Fitting an antibody to a helical surface of YunG

A surface that mixes oily and charged side chains poses a chemical problem: a binder must cover the nonpolar parts without stripping water from charges it cannot pair. The bacterial protein YunG offers such a site, mostly helical, and the binder here is an antibody Fv. All structures and binding outcomes below come from computational prediction, not measurement.

Target sequence: MISSSEENIKEFQNILYKCWSINSSSKWTSNNPANGQCGVTSLVVNDFFGGDILKTKTLEGWHYYNRIEDNRFDFTDSQFLEKPMYLDILSNREEAFSDTNTEQYEYLRSRIKEYYSNM

Starting antibody: VH: QVQLVQSGAEVKKPGASVKVSCKASGYDVTKYFMNWMRQAPGQGLEWMGWIDFSNGETTYADKFQGRVTFTLDTSISTAYMELSRLRSDDTAVYYCARARKLLLIPGLRFEIWGQGTLVTVSS VL: DVVMTQSPLSLPVTLGQPASISCRSSQSLVNILDMNLLHWYLQKPGQSPQLLIYLASKRASGVPDRFSGSGSGTDFTLKISRVEAEDVGVYYCMQSLQGSATFGQGTKLEIK

Modelled complex:
């Protein structure tokens, strides 16, 4: 598992911005690339950093994010004009997968793999 | 363009120390690890470890832990490898090579190597 | 500790004929992105090593397409479809798992 150092979190956030597309969420736009990405992103973050998947309730339904080494990280918070109220309810991969699908999840993983392979 | 230039050959006696330099040019050194390898005459390559140009953090291969020290002079983009308590079986060509620093692996890939520095340890 | 084993250690070959070099790892070299952290280097006589193949199968810049790499997990192969005189040297595989490196013993390719 990768450590949640400030440098690692910042670099992973930058990679996510480069890799998100319409193929990882149908709500993606160039002006809001994080839109609809929370399920798929929480799974991929869990793959690399370990820890827990958390959830909170929003007007649009459940919002998924991560807890790594006892700290909250919401990699898709830029999709919101105002930050949600974080209830930090424990979730799991099965629930996060209900917000996405295998095609979107594997697409995001493959984009990250391609990014590192070409460096 | 991108270049790693090492210091010249050295002859040392057993028990001495040697310090080999590797000067980098033509690229942003802060994005790379500087790695050190050695190759005894007629033998294969051995990885010794790396130093991070951006912060001075080091990793040493277990075999060399306690005898090797990597340092930097960032003002001249130069890395140093110092090996102490030399023995005759430390006779080798020592190479530096850069590896792109990637936070999420893939790890060490040596695209650019220095020309090598022969260190001879004899009584 | 990861052990890397190459075979053969000596490879005499006729110009224009294919060559194949095997590399075996004591552990899987697959990372969390399903990448094989296995690289091949060529050291021509009197020269520094040069990167040939990275991530098991990708050719480094400027490497001719007669060189190819394959394999995954613990078993890897470097192939040269038609050996040329400039291909003489020692070939090394190298694992780079978890930010460390281990080289194989080397395979000396010679023209017979």

HC and LC mark the antibody's heavy and light chains, each numbered sequentially. Every variant is compared with the reference, the best design so far, which is initially the starting antibody.

What happens with HC L103->V / HC P106->A / LC L33->P / LC K58->Y, spread over CDR-H3, CDR-L1 and CDR-L2?

Prediction: The combination is strongly deleterious. In the reference, HC L103 lies against target E7 and E11, and LC L33 against target F48, I112 and K113, while the other two residues make little or no contact. The variant cannot be placed reliably. Proline may remove useful nonpolar surface and distort CDR-L1, but no edit can be blamed alone.

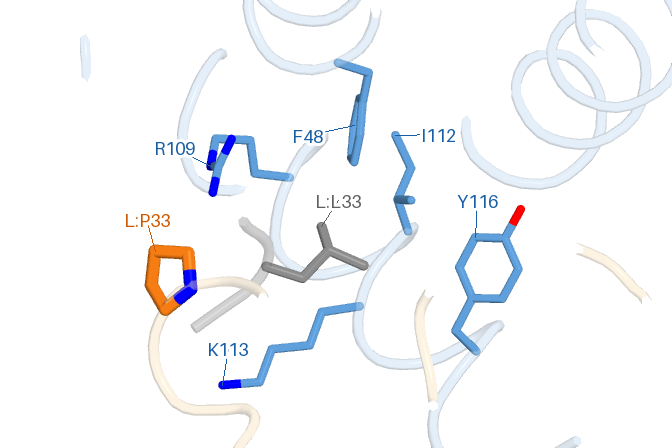
LC L33->P overlaid on the reference pose near target F48, I112 and K113, with the old side chain gray, the new one orange and target residues blue. Only one of the repeated predictions is pictured each time, with dashes for its possible hydrogen bonds; the description keeps to bonds found in a majority of the models.

What does HC K101->L do in CDR-H3?

Prediction: This edit is expected to be strongly deleterious. The lysine only grazes target E7, yet with leucine no dependable binding arrangement emerges. A positive charge near that glutamate may matter more than the slight contact suggests.

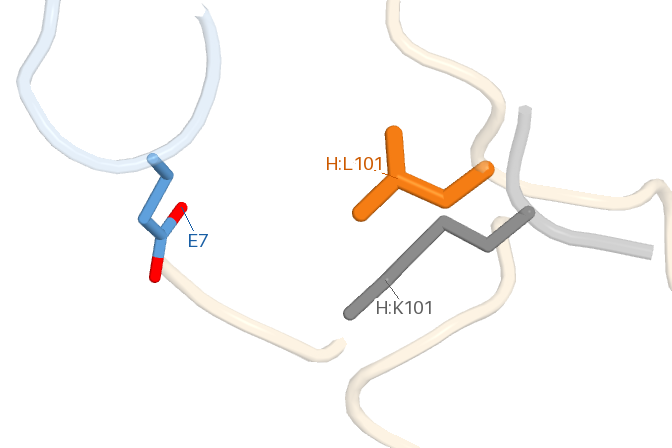
HC K101->L beside target E7.

How does LC L33->D fare in CDR-L1?

Prediction: Aspartate is highly deleterious. The leucine rests against target F48, I112 and K113, whereas the variant's placement is uncertain. Although aspartate could in principle pair with a lysine, the cost of burying a charge beside phenylalanine and isoleucine probably dominates.

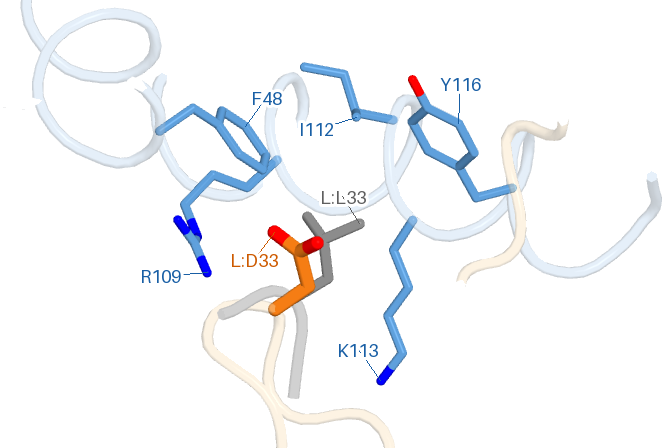
LC L33->D overlaid on the reference pose near target F48, I112 and K113.

What follows from HC L103->N in CDR-H3?

Prediction: The edit is predicted to be neutral, so the reference stays. Leucine leans on target E7 and E11; asparagine hydrogen-bonds to both and still lies against E11. HC I105 also gains contact with target F48. Polar bonds seem able to replace nonpolar contact at this acidic patch, without a net gain.

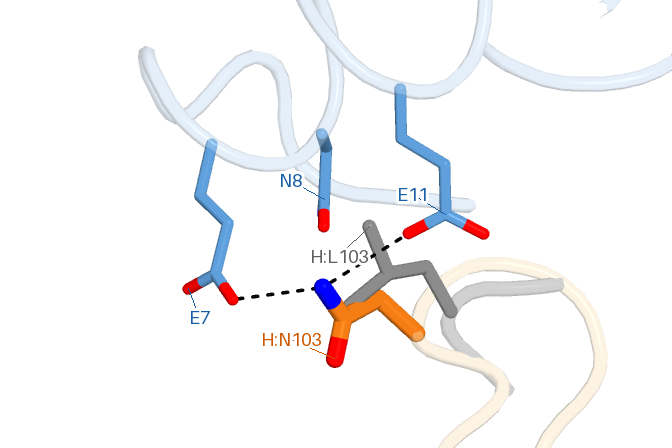
HC L103->N with target E7, N8 and E11.

What about HC S54->A / HC L103->V / HC L104->P / LC A101->Y, in CDR-H2, CDR-H3 and CDR-L3?

Prediction: Together they are deleterious, and the complex is poorly defined. HC S54 and LC A101 have no lasting target contacts in the reference, but HC L103 meets the glutamates and HC L104 nestles against target I2, F12 and Y116. Proline could disturb this hydrophobic fit, though its effect is not isolated.

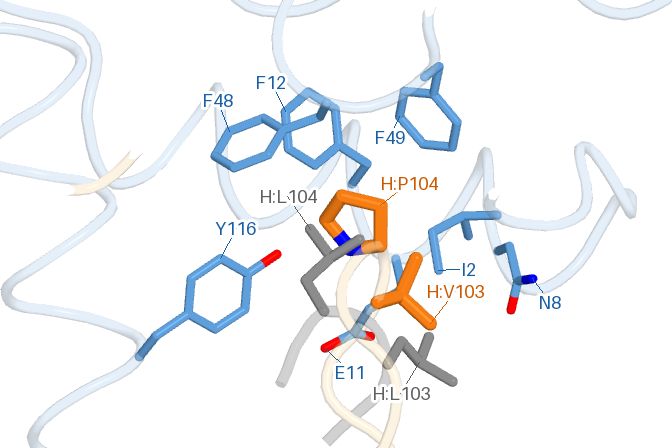
HC L104->P / HC L103->V with target I2, E11, F12 and Y116.

How does the site respond to HC L104->Y alone?

Prediction: A strongly deleterious effect is expected. Leucine's fit against target I2, F12 and Y116 gives way to an uncertain placement. Aromatic neighbours do not guarantee room for another ring, and tyrosine may be too large or its hydroxyl too polar.

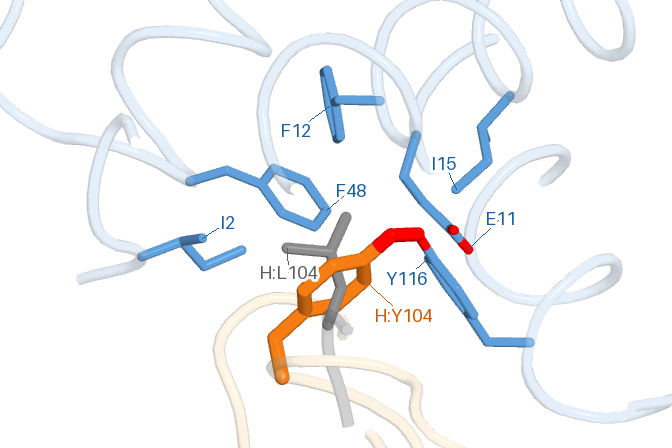
HC L104->Y among target I2, F12, I15, F48 and Y116.

What comes of LC D34->W / LC M35->W / LC Y54->L / LC L55->Y, in CDR-L1, CDR-L2 and the adjoining framework?

Prediction: This set is highly deleterious. In the reference, LC D34 makes a backbone hydrogen bond with target K113, LC M35 covers target K113, Y116 and S117, and LC L55 meets target S117, which LC Y54 just brushes. No convincing complex forms in the model. The added rings may crowd the helix, but the individual effects are unknown.

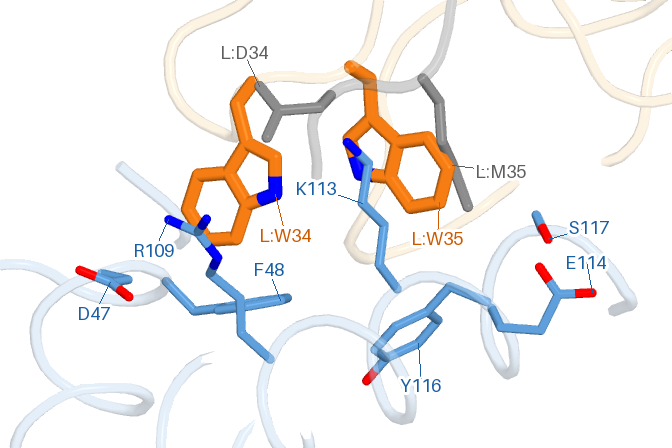
LC M35->W / LC D34->W near target K113, Y116 and S117.

Where does HC L102->D / HC R109->S / LC D34->K / LC L55->P lead, in CDR-H3, CDR-L1 and CDR-L2?

Prediction: The variant is predicted to be strongly deleterious, with no trustworthy placement. HC L102 normally lies on target Y116 and M119, and HC R109 hydrogen-bonds to the backbone of target M119. The LC edits alter the partners of target K113 and S117. Putting a charge on a hydrophobic patch is one plausible cause among several.

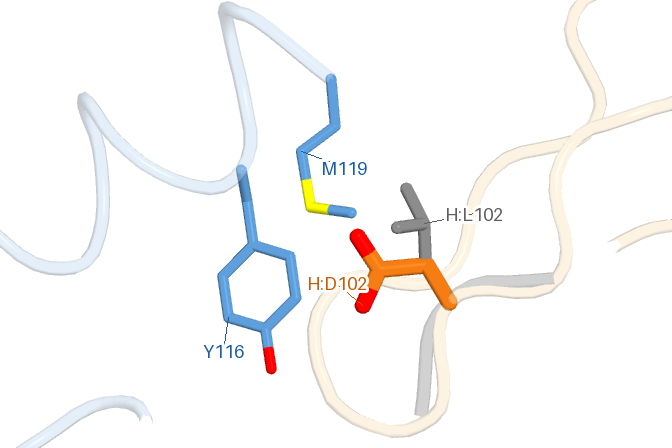
HC L102->D overlaid on the reference pose beside target Y116 and M119.

What does HC K101->R do in CDR-H3?

Prediction: Arginine is beneficial, and this variant becomes the reference. Lysine's glancing contact with target E7 turns into a salt bridge. HC L104 gains target F49, HC I105 gains target F48 and LC L33 gains target Y116, although HC L103 loses target E11. Arginine's longer reach and broad charged group probably suit the glutamate, which would also explain the poor result with uncharged leucine.

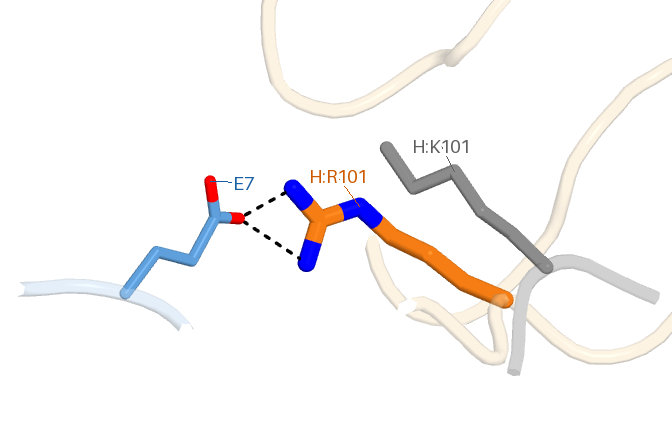
HC K101->R beside target E7.

How does HC L103->V / HC L104->P / LC M35->L / LC A60->F fare, across CDR-H3, CDR-L1 and CDR-L2?

Prediction: These edits are strongly deleterious as a group. In the reference, HC L103 touches target E7, HC L104 sits among target I2, N8, E11, F12 and F49, and LC M35 meets target K113 and Y116; LC A60 has no stable partner. The variant's position is unresolved. The same HC pair appears in an earlier deleterious variant, making it a suspect without proving the case.

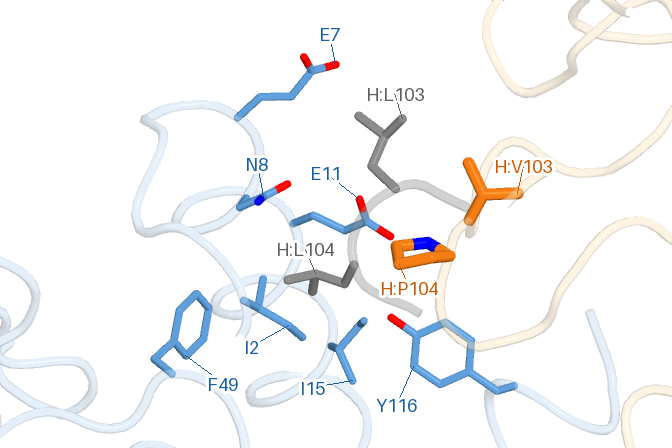
HC L104->P / HC L103->V overlaid on the reference pose near target I2, E7, N8, E11 and F49.

What follows from HC L104->V in CDR-H3?

Prediction: The edit is predicted to be beneficial and is carried forward. Valine keeps leucine's contacts with target I2, N8, E11, F12 and F49 and adds a backbone hydrogen bond to E11. HC L103 regains contact with that glutamate and forms its own backbone bond to it. A shorter side chain may let the loop settle closer. That reading fits the other substitutions, since tyrosine is bulkier and proline has no backbone NH to donate.

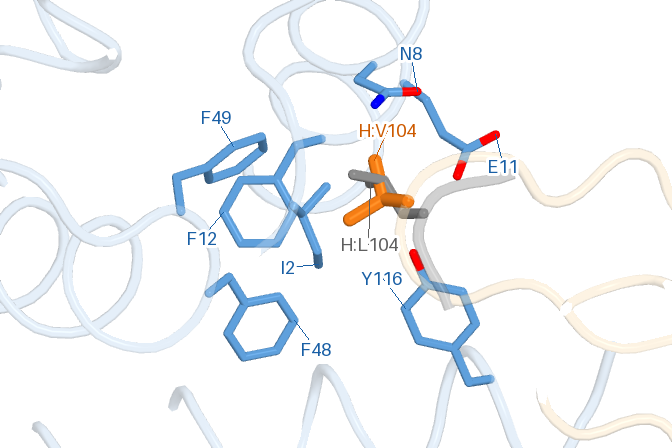
HC L104->V among target I2, N8, E11, F12 and F49.

What happens with HC K31->D / HC S54->A / HC E57->K / LC M35->L, in CDR-H1, CDR-H2 and CDR-L1?

Prediction: The set is beneficial, and all four edits enter the reference. HC E57 sits near the like-charged target E7, so replacing it may relieve repulsion, even though the lysine finds no steady partner. HC positions 31 and 54 lack stable contacts before and after. LC L35 keeps methionine's contacts with target K113 and Y116, while LC I32 loses its backbone hydrogen bond to target R109 and LC L33 loses target I112. No single edit can take the credit.

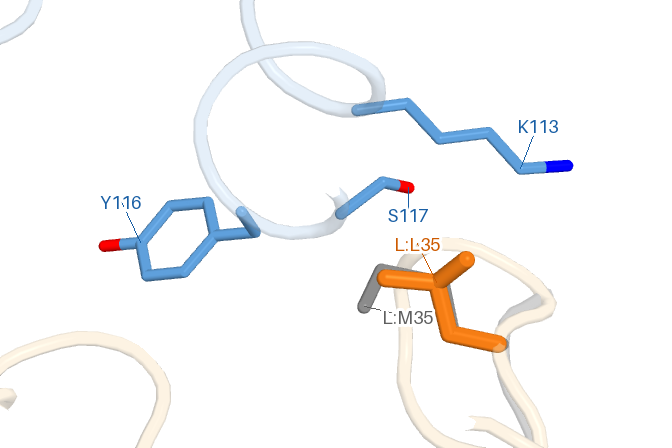
LC M35->L with target K113, Y116 and S117.

What about HC D31->K / HC K57->D / HC V104->L / HC I105->V, spanning the three HC loops?

Prediction: The outcome is strongly deleterious. HC L104 contacts target F49 but lacks valine's backbone bond to target E11. HC L103 also lets go of that glutamate, and HC N55 loses a hydrogen bond to target E7. HC V105 retains target F48 and Y116, HC positions 31 and 57 still have no steady partners, and the LC contacts with target R109 and I112 return. Undoing the favorable valine probably contributes, as might restoring an acid at HC position 57.

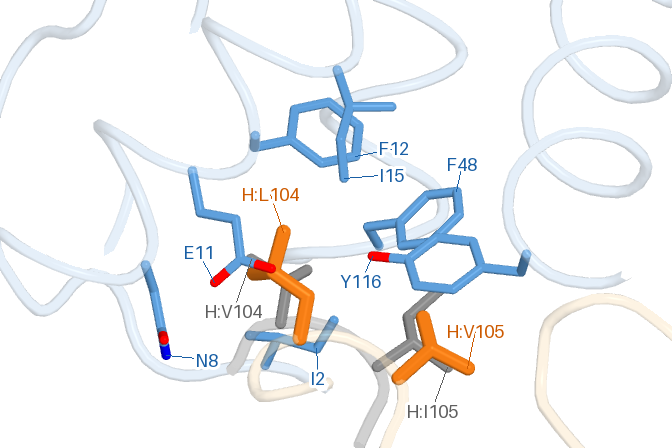
HC V104->L / HC I105->V with target I2, E11, F12, F48 and Y116.

How does the site respond to HC G107->T in CDR-H3?

Prediction: Threonine is expected to be beneficial and joins the reference. Glycine has no consistent target contact, and threonine only skims target Y116, which explains little. Elsewhere, HC V104 gains target F48, LC I32 recovers its backbone bond to target R109, and LC L33 recovers target I112. Replacing a flexible glycine may steady the loop and its neighbours.

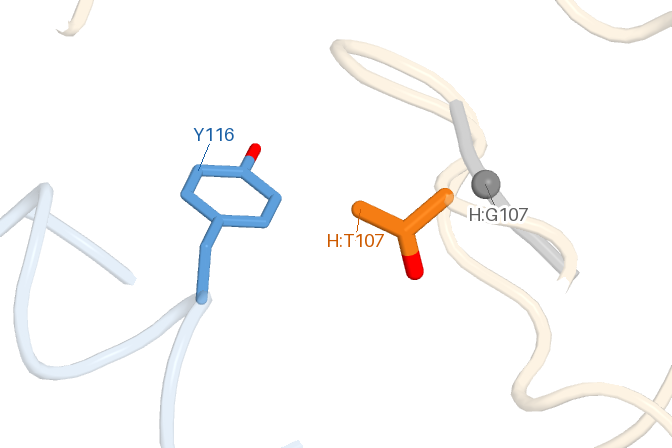
HC G107->T beside target Y116.

What does LC L33->F do in CDR-L1?

Prediction: Phenylalanine is highly deleterious. It keeps leucine's contacts with target F48 and I112 but loses K113 and Y116. New contacts do not compensate: a backbone bond from LC D34 to target K113, LC L35 against target Y116, and a bond from LC Y54 to the backbone of target S117. Taken with the aspartate result, this suggests that the position needs leucine's shape as well as its oiliness.

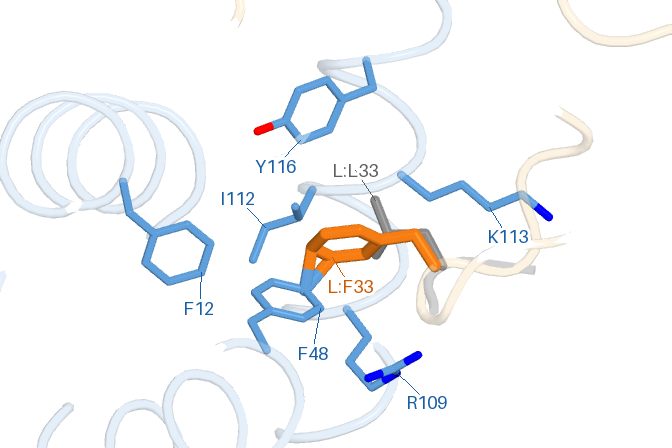
LC L33->F among target F48, I112, K113 and Y116.

The best design overall carries HC K31->D / HC S54->A / HC E57->K / HC K101->R / HC L104->V / HC G107->T / LC M35->L. It is predicted to be far better than the start, with a confidently modelled interface.

Final antibody: VH: QVQLVQSGAEVKKPGASVKVSCKASGYDVTDYFMNWMRQAPGQGLEWMGWIDFANGKTTYADKFQGRVTFTLDTSISTAYMELSRLRSDDTAVYYCARARRLLVIPTLRFEIWGQGTLVTVSS VL: DVVMTQSPLSLPVTLGQPASISCRSSQSLVNILDLNLLHWYLQKPGQSPQLLIYLASKRASGVPDRFSGSGSGTDFTLKISRVEAEDVGVYYCMQSLQGSATFGQGTKLEIK

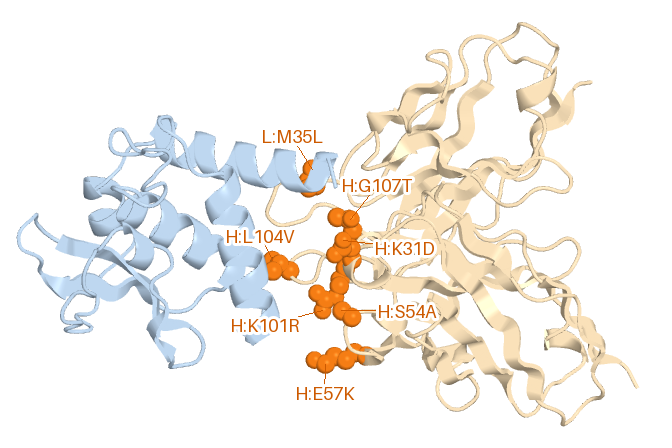
The whole final complex, with the target pale blue, the antibody pale orange and side chains that differ from the start as orange spheres.

What does YunG want from a binder? The predictions favor a closely fitted aliphatic core from CDR-H3 and CDR-L1. Compact HC V104 sits by target I2, F12 and F48, HC I105 by target F48 and Y116, and HC L102 by target Y116 and M119. LC L33 spans target F48, I112, K113 and Y116, flanked by LC I32 and LC L35.

Around that core, they favor polar partners: arginine at HC 101 and asparagine at HC 55 for target E7, the backbone of HC 103 and 104 for target E11, and HC R109 for the backbone of target S117 and M119. HC 103 accepts leucine or asparagine, and HC 107 does better with threonine than glycine. They disfavor leucine at HC 101, tyrosine at HC 104, and aspartate or phenylalanine at LC 33. On the weaker evidence of combined edits, they also argue against proline at contact positions, several bulky rings along the target helix, and an acid at HC 57.